Scientist: The target is a helix-turn-helix transcriptional regulator from Ruminococcus sp., possibly just one domain of it. The site spans helices and a connecting loop, and the binder is an antibody Fv, numbered sequentially along each chain.

Target: MLSKRIRELRFSLGLNQVQFGQALNVTKQTISNWENDNIQPSVEMLIKIVNTYSVSANITAVPEWKMILKMLSIKTN

Starting design: VH: QVQLQQWGAGLLKPSETLSLTCAVYGGSLKNYNFSWIRQPPGKGLEWIGEIDDDGDTNYNPSLKSRVTMSVDTSKNQFSLKVSSVTAADTAVYFCARGGNKGQALAVWGKGTTVTVSS VL: QSVLTQPPSASGTPGQRVSISCSGSSSNIGGSLVWWYQQLPGTAPKLLIFGNNQRPSGVPDRFSGSKSGTSASLAISGLRSEDEADYYCAAIDLSDFALVFGTGTKVTVL

Computed backbone of the complex, before any changes:
Amino acid sequence: MLSKRIRELRFSLGLNQVQFGQALNVTKQTISNWENDNIQPSVEMLIKIVNTYSVSANITAVPEWKMILKMLSIKTN
Amino acid sequence: QVQLQQWGAGLLKPSETLSLTCAVYGGSLKNYNFSWIRQPPGKGLEWIGEIDDDGDTNYNPSLKSRVTMSVDTSKNQFSLKVSSVTAADTAVYFCARGGNKGQALAVWGKGTTVTVSS
Amino acid sequence: QSVLTQPPSASGTPGQRVSISCSGSSSNIGGSLVWWYQQLPGTAPKLLIFGNNQRPSGVPDRFSGSKSGTSASLAISGLRSEDEADYYCAAIDLSDFALVFGTGTKVTVL
């Protein structure tokens, strides 16, 4: 369900895939691949997504993102 | 100073297909999303759907079975079709383009009045 | 069939402050940024507020937006006769990724 959480995050910000990818320094095609579950972002990229959008997206109000990051930390990245 | 011009048939009979086109002037389709919104007489706004410059669509679930959008990048245009129209589809139809920095529906066309006869 | 609920009308005299509420749910306003649109009589809507509380270039600072929980609010301070219009909130419903509008509020300047 990571693909759905990334898509939810992007839509909650009112950004298209180009705009969402710009701050992460990735292409529209990369965002599309993440959202369609064709490719999964790395742990480093998930951390970057949260750090980039935590203030504007209010990610702390999205429990599924907190859980995803906590599980990744438990695995010692 | 991006502007949107829209056109299409304004009077339809039940069961016909509504077809509207919107052209973008003073700007590009590239890397933007384009939407259609409608407003029945005396009523509120209803989002119909959106399409990007690659043709990827996202439709209002309540209309999805009857709606098709397309983009023609060579003409800097995007279009809406609504099949099997009824009197409930009578409305002013607006096209709109997204803006920068999360400005959804930042630029609007002037609207096209569509009437479906009874 | 997600709908954001607004009062049907609001009014004030010139110079007063008018507030418009927008009530949604955890699936839309609760998880989404909020937009506001102004529609002057006989015209297309215009983007008034994005990102809960940000103004596009050219929108006066007497328009302000806020969001708390599953509700949002638009305030118009220093009300002017040209503010007489319909106002719509909007948000993304994250359950189906559809943009949803509020029911609309007609602001009358008395």
């Amino acid at each position: 369900m990571l693909s759905k959480r990334i898509r939810e995050l992007r839509f909650s910000l009112g950004l298209n895939q180009v705009q969402f990818g710009q701050a992460l320094n990735v292409t529209k095609q990369t965002i599309s691949n993440w959202e369609n579950d064709n490719i999964q972002p790395s742990v480093e990229m998930l951390i970057k997504i949260v750090n980039t959008y935590s203030v504007s997206a209010n990610i702390t109000a999205v429990p599924e993102w907190k859980m995803i990051l906590k599980m990744l930390s438990i695995k010692t990245n | 100073q991006v502007q949107l011009q829209q056109w299409g048939a304004g009077l339809l009979k039940p069961s016909e297909t509504l077809s509207l086109t919107c052209a973008v002037y003073g700007g590009s389709l590239k890397n933007y999303n384009f939407s259609w919104i409608r407003q029945p007489p005396g009523k509120g706004l209803e989002w119909i759907g959106e399409i990007d410059d690659d043709g990827d669509t996202n439709y209002n679930p309540s209309l999805k079975s009857r709606v098709t959008m397309s983009v023609d990048t060579s003409k800097n245009q995007f279009s809406l079709k609504v099949s099997s129209v009824t009197a409930a589809d009578t409305a002013v139809y607006f096209c709109a383009r997204g803006g920068n920095k999360g400005q959804a529906l930042a630029v609007w066309g002037k609207g096209t009045t569509v009437t479906v006869s009874s | 069939q997600s709908v954001l609920t607004q009062p049907p009308s609001a009014s004030g005299t010139p110079g007063q402050r008018v507030s418009i509420s927008c009530s949604g749910s955890s699936s839309n306003i609760g998880g989404s940024l909020v937009w506001w649109y102004q529609q002057l009589p006989g015209t297309a809507p215009k983007l008034l507020i994005f990102g809960n509380n940000q103004r596009p270039s050219g929108v006066p600072d007497r328009f302000s937006g806020s969001k708390s929980g599953t509700s949002a609010s638009l305030a118009i301070s220093g009300l002017r006769s040209e503010d007489e219009a319909d106002y719509y909130c909007a948000a993304i419903d994250l359950s189906d990724f559809a943009l949803v509008f509020g029911t609309g509020t007609k602001v009358t300047v008395l």

Colleague: Every structure and binding outcome here is predicted, not measured. At the start, the light chain covers target Arg7, Glu8 and Phe11 through Gly14, while the heavy chain meets target Asn16, Val18, Gln19 and Lys28.

Scientist: What happens with aspartate in place of light Asn28, which has no consistent target contact?

Colleague: It underperforms the starting design, our baseline, in silico. No reliable pose emerges, so contacts cannot explain why.

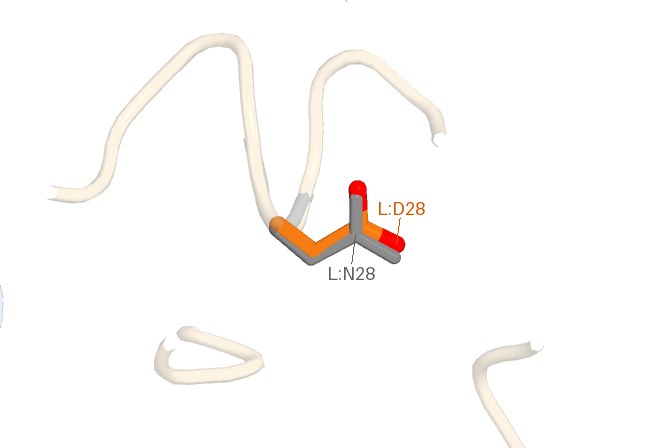
Aspartate in place of light Asn28, overlaid on the earlier pose, with the old side chain gray, the new orange, and target residues (blue in other close-ups) too distant to draw. Throughout, dashed lines are the polar contacts of just the one model drawn; the text goes by what most predictions agree on, which may be fewer bonds.

Scientist: Take tyrosine in place of light Gly31, leucine in place of light Ser32 and lysine in place of light Leu94. Gly31 and Ser32 graze target Ser12, while Leu94 rests against target Glu8, Phe11 and Ser12.

Colleague: That variant underperforms badly, without a dependable pose. A charge beside target Phe11 may be unfavorable, but no replacement is isolated.

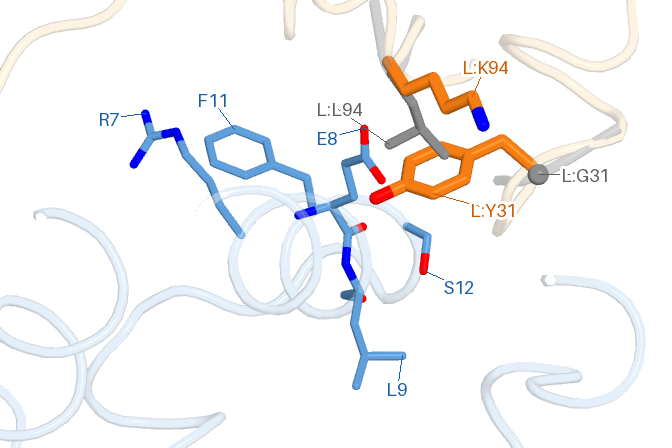
Tyrosine in place of light Gly31 and lysine in place of light Leu94, overlaid on the earlier pose near target Glu8, Phe11 and Ser12.

Scientist: And glutamate in place of heavy Asn100, which brushes target Gln19?

Colleague: It outperforms the start in silico and becomes the baseline. Glutamate still only brushes Gln19, but heavy Lys101 now lies against target Leu15 and Gln19, while light Leu94 loses target Glu8. The benefit may come from repositioning CDR-H3.

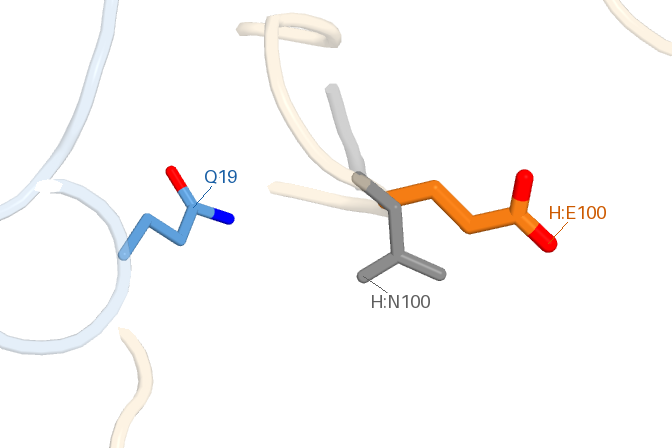
Glutamate in place of heavy Asn100, beside target Gln19.

Scientist: In that same loop, heavy Ala104 makes no stable contact. What about isoleucine in its place?

Colleague: This outperforms the baseline and is carried forward. Isoleucine reaches target Gly14, probably filling space beside a residue with no side chain.

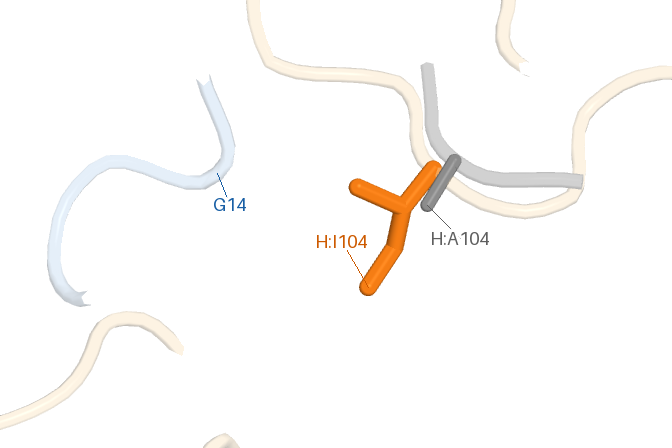
Isoleucine in place of heavy Ala104, beside target Gly14.

Scientist: How about leucine in place of heavy Tyr32, which skims target Asn16?

Colleague: The prediction is about level, so tyrosine stays. Leucine's contact is equally marginal, suggesting the ring contributes little.

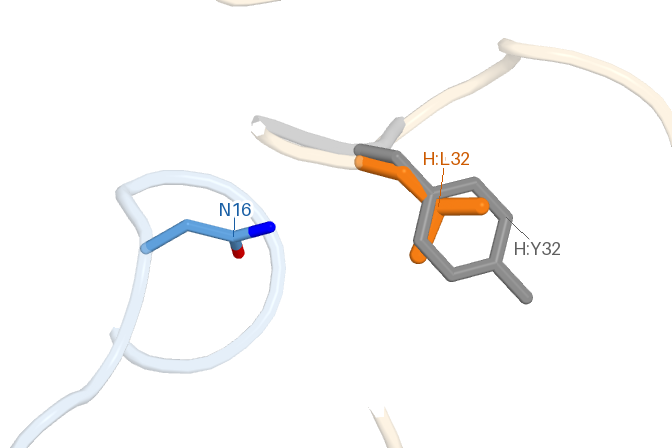
Leucine in place of heavy Tyr32, beside target Asn16.

Scientist: Consider glutamate in place of heavy Lys101, asparagine in place of light Leu33 and glutamate in place of light Phe97. On the target, the lysine touches Leu15 and Gln19, the leucine touches Leu13 and shares a backbone hydrogen bond with Ser12, and the phenylalanine covers Arg7, Glu8 and Phe11.

Colleague: Together they underperform by a wide margin. Light Glu97 gains a salt bridge to target Arg7, but the replaced positions lose packing against target Gln19, Leu13 and Glu8, and light Leu94 leaves target Phe11. The lost packing plausibly outweighs the bridge.

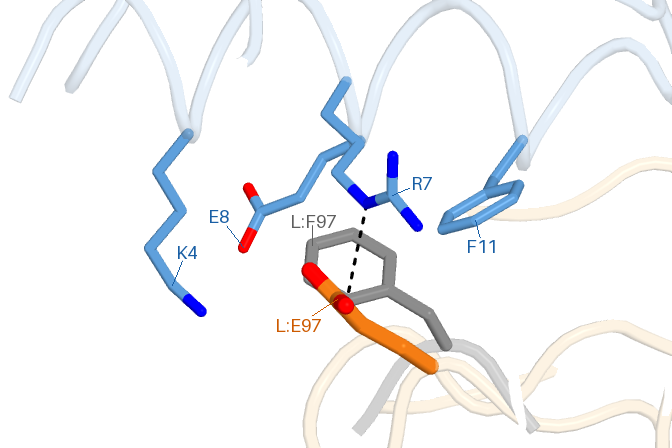
Glutamate in place of light Phe97, near target Arg7, Glu8 and Phe11.

Scientist: What of aspartate in place of light Leu94, which in this baseline contacts target Glu8, Phe11 and Ser12?

Colleague: It underperforms severely in silico. Aspartate hardly reaches Glu8, and new contacts elsewhere, including a salt bridge from heavy Asp56 to target Arg7, don't compensate. A short acid probably covers Phe11 poorly and repels Glu8.

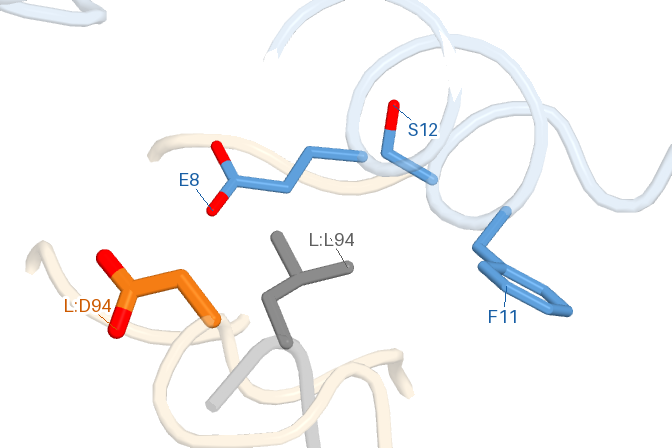
Aspartate in place of light Leu94, near target Glu8, Phe11 and Ser12.

Scientist: Heavy Asn31 makes a backbone hydrogen bond to target Asn16 and leans on target Val18. With isoleucine in its place?

Colleague: The variant underperforms. Both interactions persist, so the contacts leave this unexplained.

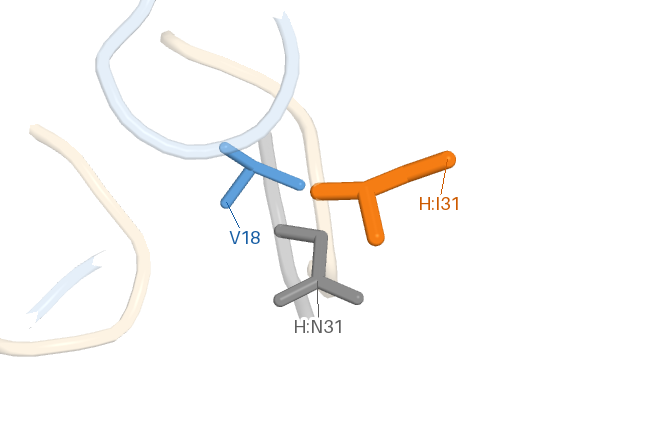
Isoleucine in place of heavy Asn31, beside target Val18.

Scientist: And methionine in place of light Ser32, which just grazes target Ser12?

Colleague: In silico, it underperforms greatly. Methionine presses against Ser12 and some packing appears elsewhere, but light Leu33 loses its backbone bond to Ser12, light Leu94 loses target Phe11, and heavy Asp52 loses target Lys28. The extra bulk seems to shift the whole interface.

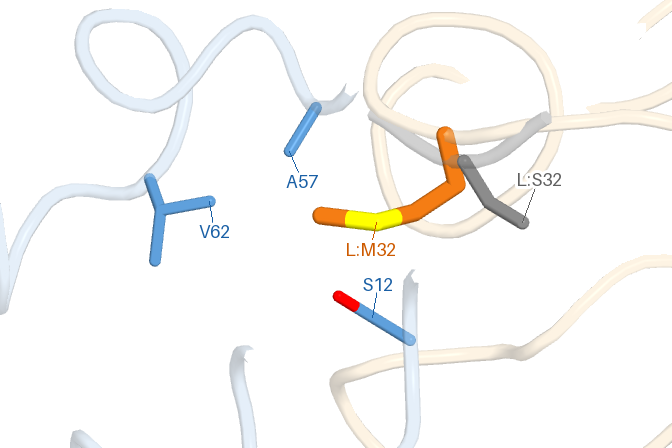
Methionine in place of light Ser32, with the old binder overlaid on the new pose, near target Ser12, Ala57 and Val62.

Scientist: What about lysine in place of heavy Asp52, which forms a salt bridge with target Lys28?

Colleague: That also underperforms heavily. A hydrogen bond to target Gln17 replaces the bridge, and the new positive charge likely repels Lys28.

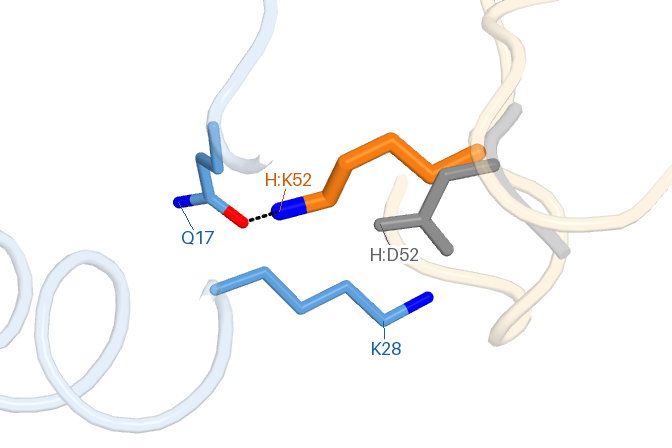
Lysine in place of heavy Asp52, near target Gln17 and Lys28.

Scientist: Suppose we have aspartate in place of heavy Asn33, histidine in place of light Leu33 and leucine in place of light Phe97. The old residues respectively skim target Asn16, hold target Ser12 and Leu13, and cover target Arg7, Glu8 and Phe11.

Colleague: This combination outperforms the baseline in silico, and all three replacements carry forward. Each position keeps its contacts, while light Leu94 loses target Phe11. That doesn't explain the gain, and no single replacement can take the credit.

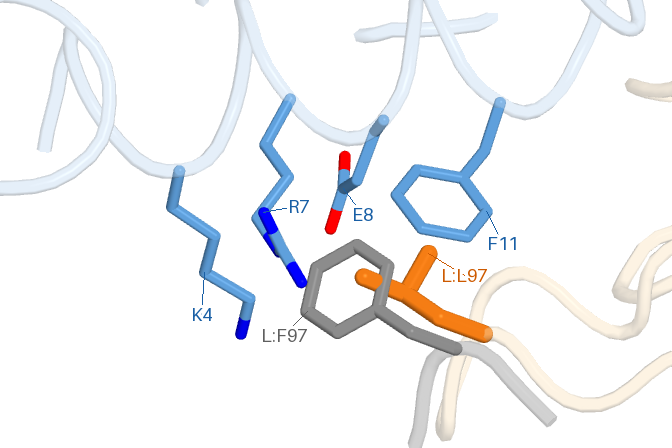
Leucine in place of light Phe97, near target Arg7, Glu8 and Phe11.

Scientist: Light His33 now bonds to the backbone of target Ser12 and touches target Leu13. What does lysine do in its place?

Colleague: It roughly ties, so histidine remains. Lysine keeps both contacts and adds a hydrogen bond to the backbone of target Ser56. Heavy Asn58 gains target Phe11 as light Leu94 loses target Glu8, so the changes may offset one another.

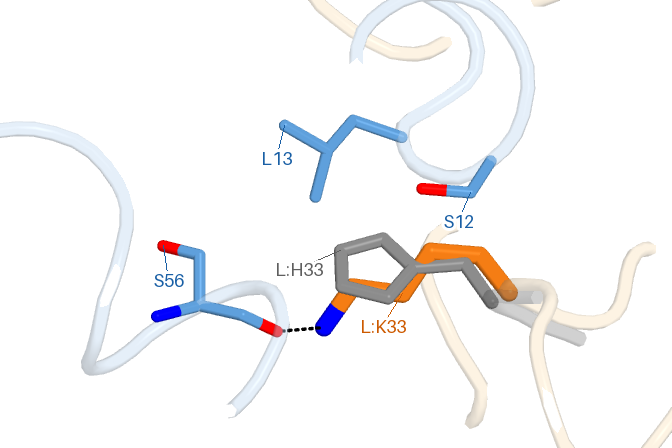
Lysine in place of light His33, near target Ser12, Leu13 and Ser56.

Scientist: And arginine in place of heavy Tyr32, at the fringe of target Asn16?

Colleague: There is no appreciable change, and the baseline stands. Arginine scarcely meets Asn16 either, which fits a tolerant, peripheral position.

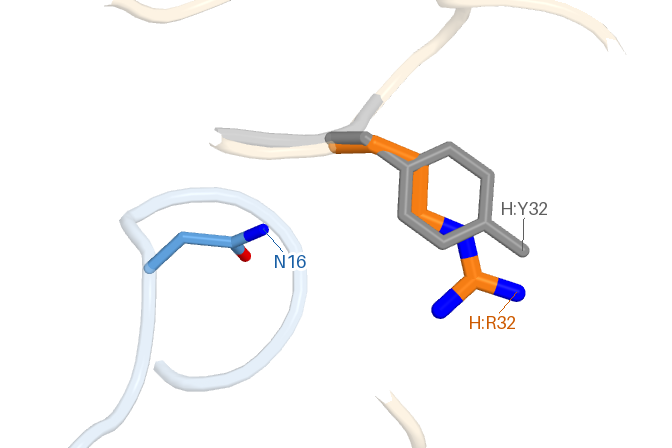
Arginine in place of heavy Tyr32, beside target Asn16.

Scientist: Take aspartate in place of heavy Glu100, tyrosine in place of heavy Lys101 and tyrosine in place of light Leu97. On the target, the glutamate brushes Gln19, the lysine contacts Leu15 and Gln19, and the leucine covers Arg7, Glu8 and Phe11.

Colleague: The variant performs on a par with the baseline and isn't kept. Heavy Tyr101 retains only Leu15, the other two positions keep their contacts, and light Leu94 regains Phe11. Both rings appear to be accommodated in this combination.

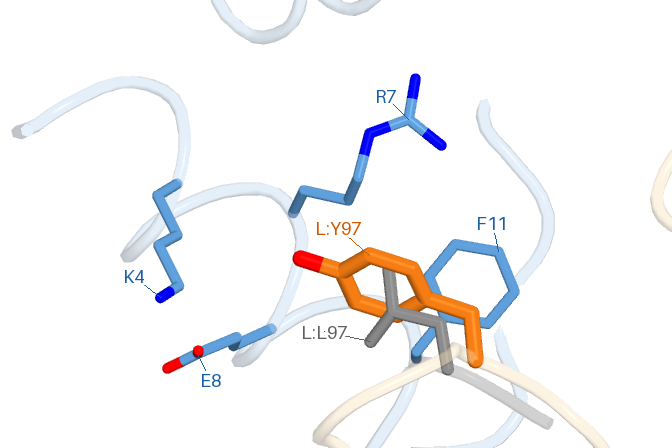
Tyrosine in place of light Leu97, near target Arg7, Glu8 and Phe11.

Scientist: What about asparagine in place of heavy Asp33, glutamate in place of light Asp96 and phenylalanine in place of light Leu97? Asp33 skims target Asn16, Asp96 has no lasting contact, and Leu97 covers target Arg7, Glu8 and Phe11.

Colleague: It comes out about even, with the same contacts, so the baseline holds. Two replacements restore starting residues, hinting that light His33 matters in the earlier gain, though light Glu96 clouds the comparison.

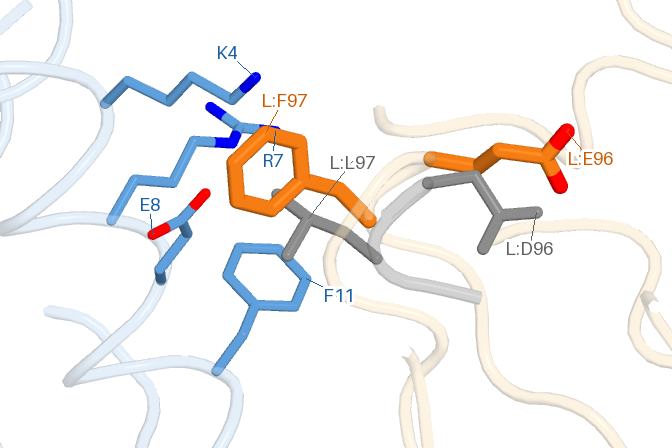
Phenylalanine in place of light Leu97 and glutamate in place of light Asp96, with target Arg7, Glu8 and Phe11.

Scientist: Consider tryptophan in place of heavy Lys101, lysine in place of heavy Gly102 and asparagine in place of light His33. Lys101 contacts target Leu15 and Gln19, Gly102 grazes target Leu13 through Leu15 and Gln19, and His33 holds target Ser12 and Leu13.

Colleague: It neither outperforms nor underperforms, and isn't adopted. Tryptophan adds target Ala23 and Tyr53, lysine settles against Leu13 and Leu15, and asparagine adds a hydrogen bond to Leu13's backbone. A broader footprint need not improve predicted binding.

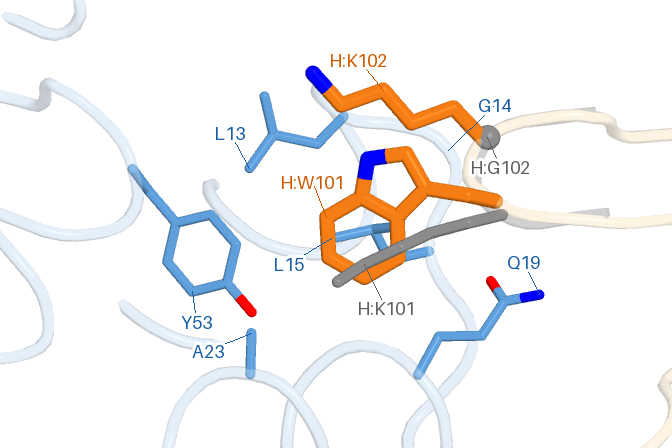
Tryptophan in place of heavy Lys101 and lysine in place of heavy Gly102, near target Leu13, Leu15, Gln19, Ala23 and Tyr53.

Scientist: Which design ranks best overall?

Colleague: The one carrying heavy Asp33, Glu100 and Ile104 with light His33 and Leu97. It far outperforms the start in silico, and its interface is confidently predicted.

Final design: VH: QVQLQQWGAGLLKPSETLSLTCAVYGGSLKNYDFSWIRQPPGKGLEWIGEIDDDGDTNYNPSLKSRVTMSVDTSKNQFSLKVSSVTAADTAVYFCARGGEKGQILAVWGKGTTVTVSS VL: QSVLTQPPSASGTPGQRVSISCSGSSSNIGGSHVWWYQQLPGTAPKLLIFGNNQRPSGVPDRFSGSKSGTSASLAISGLRSEDEADYYCAAIDLSDLALVFGTGTKVTVL

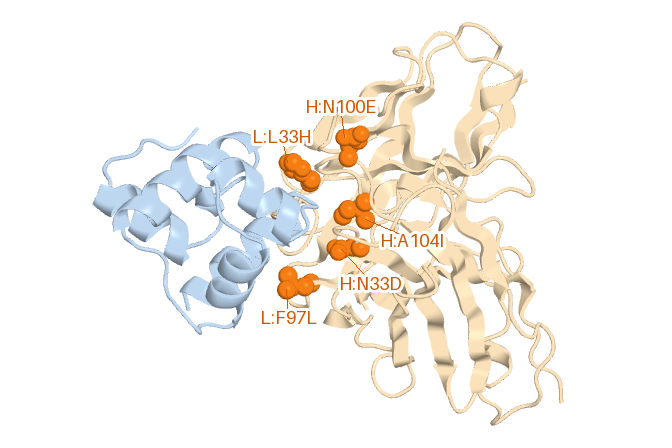
The final complex, with the target pale blue, the binder pale orange and side chains that differ from the start as orange spheres.

Scientist: So what does this target want from a binder?

Colleague: The predictions favor acids at heavy 52 through 54 around target Lys28, though only position 52 is tested. They also favor hydrophobic cover over target Arg7, Glu8, Phe11 and Ser12, from light Ile92, Leu94 and a leucine or aromatic at light 97. Along the target's loop and its flanks, they favor heavy Ile104 against Gly14, heavy Asn31 by Asn16, heavy Glu100 near Gln19, and a backbone bond from light 33 to Ser12, where histidine and lysine both serve. Heavy 32 is permissive.

They disfavor a positive charge at heavy 52, charge at light 94, bulk at light 32, isoleucine at heavy 31 and aspartate at light 28. Acids at heavy 101 and light 97 are also suspect, though they are seen only in combination.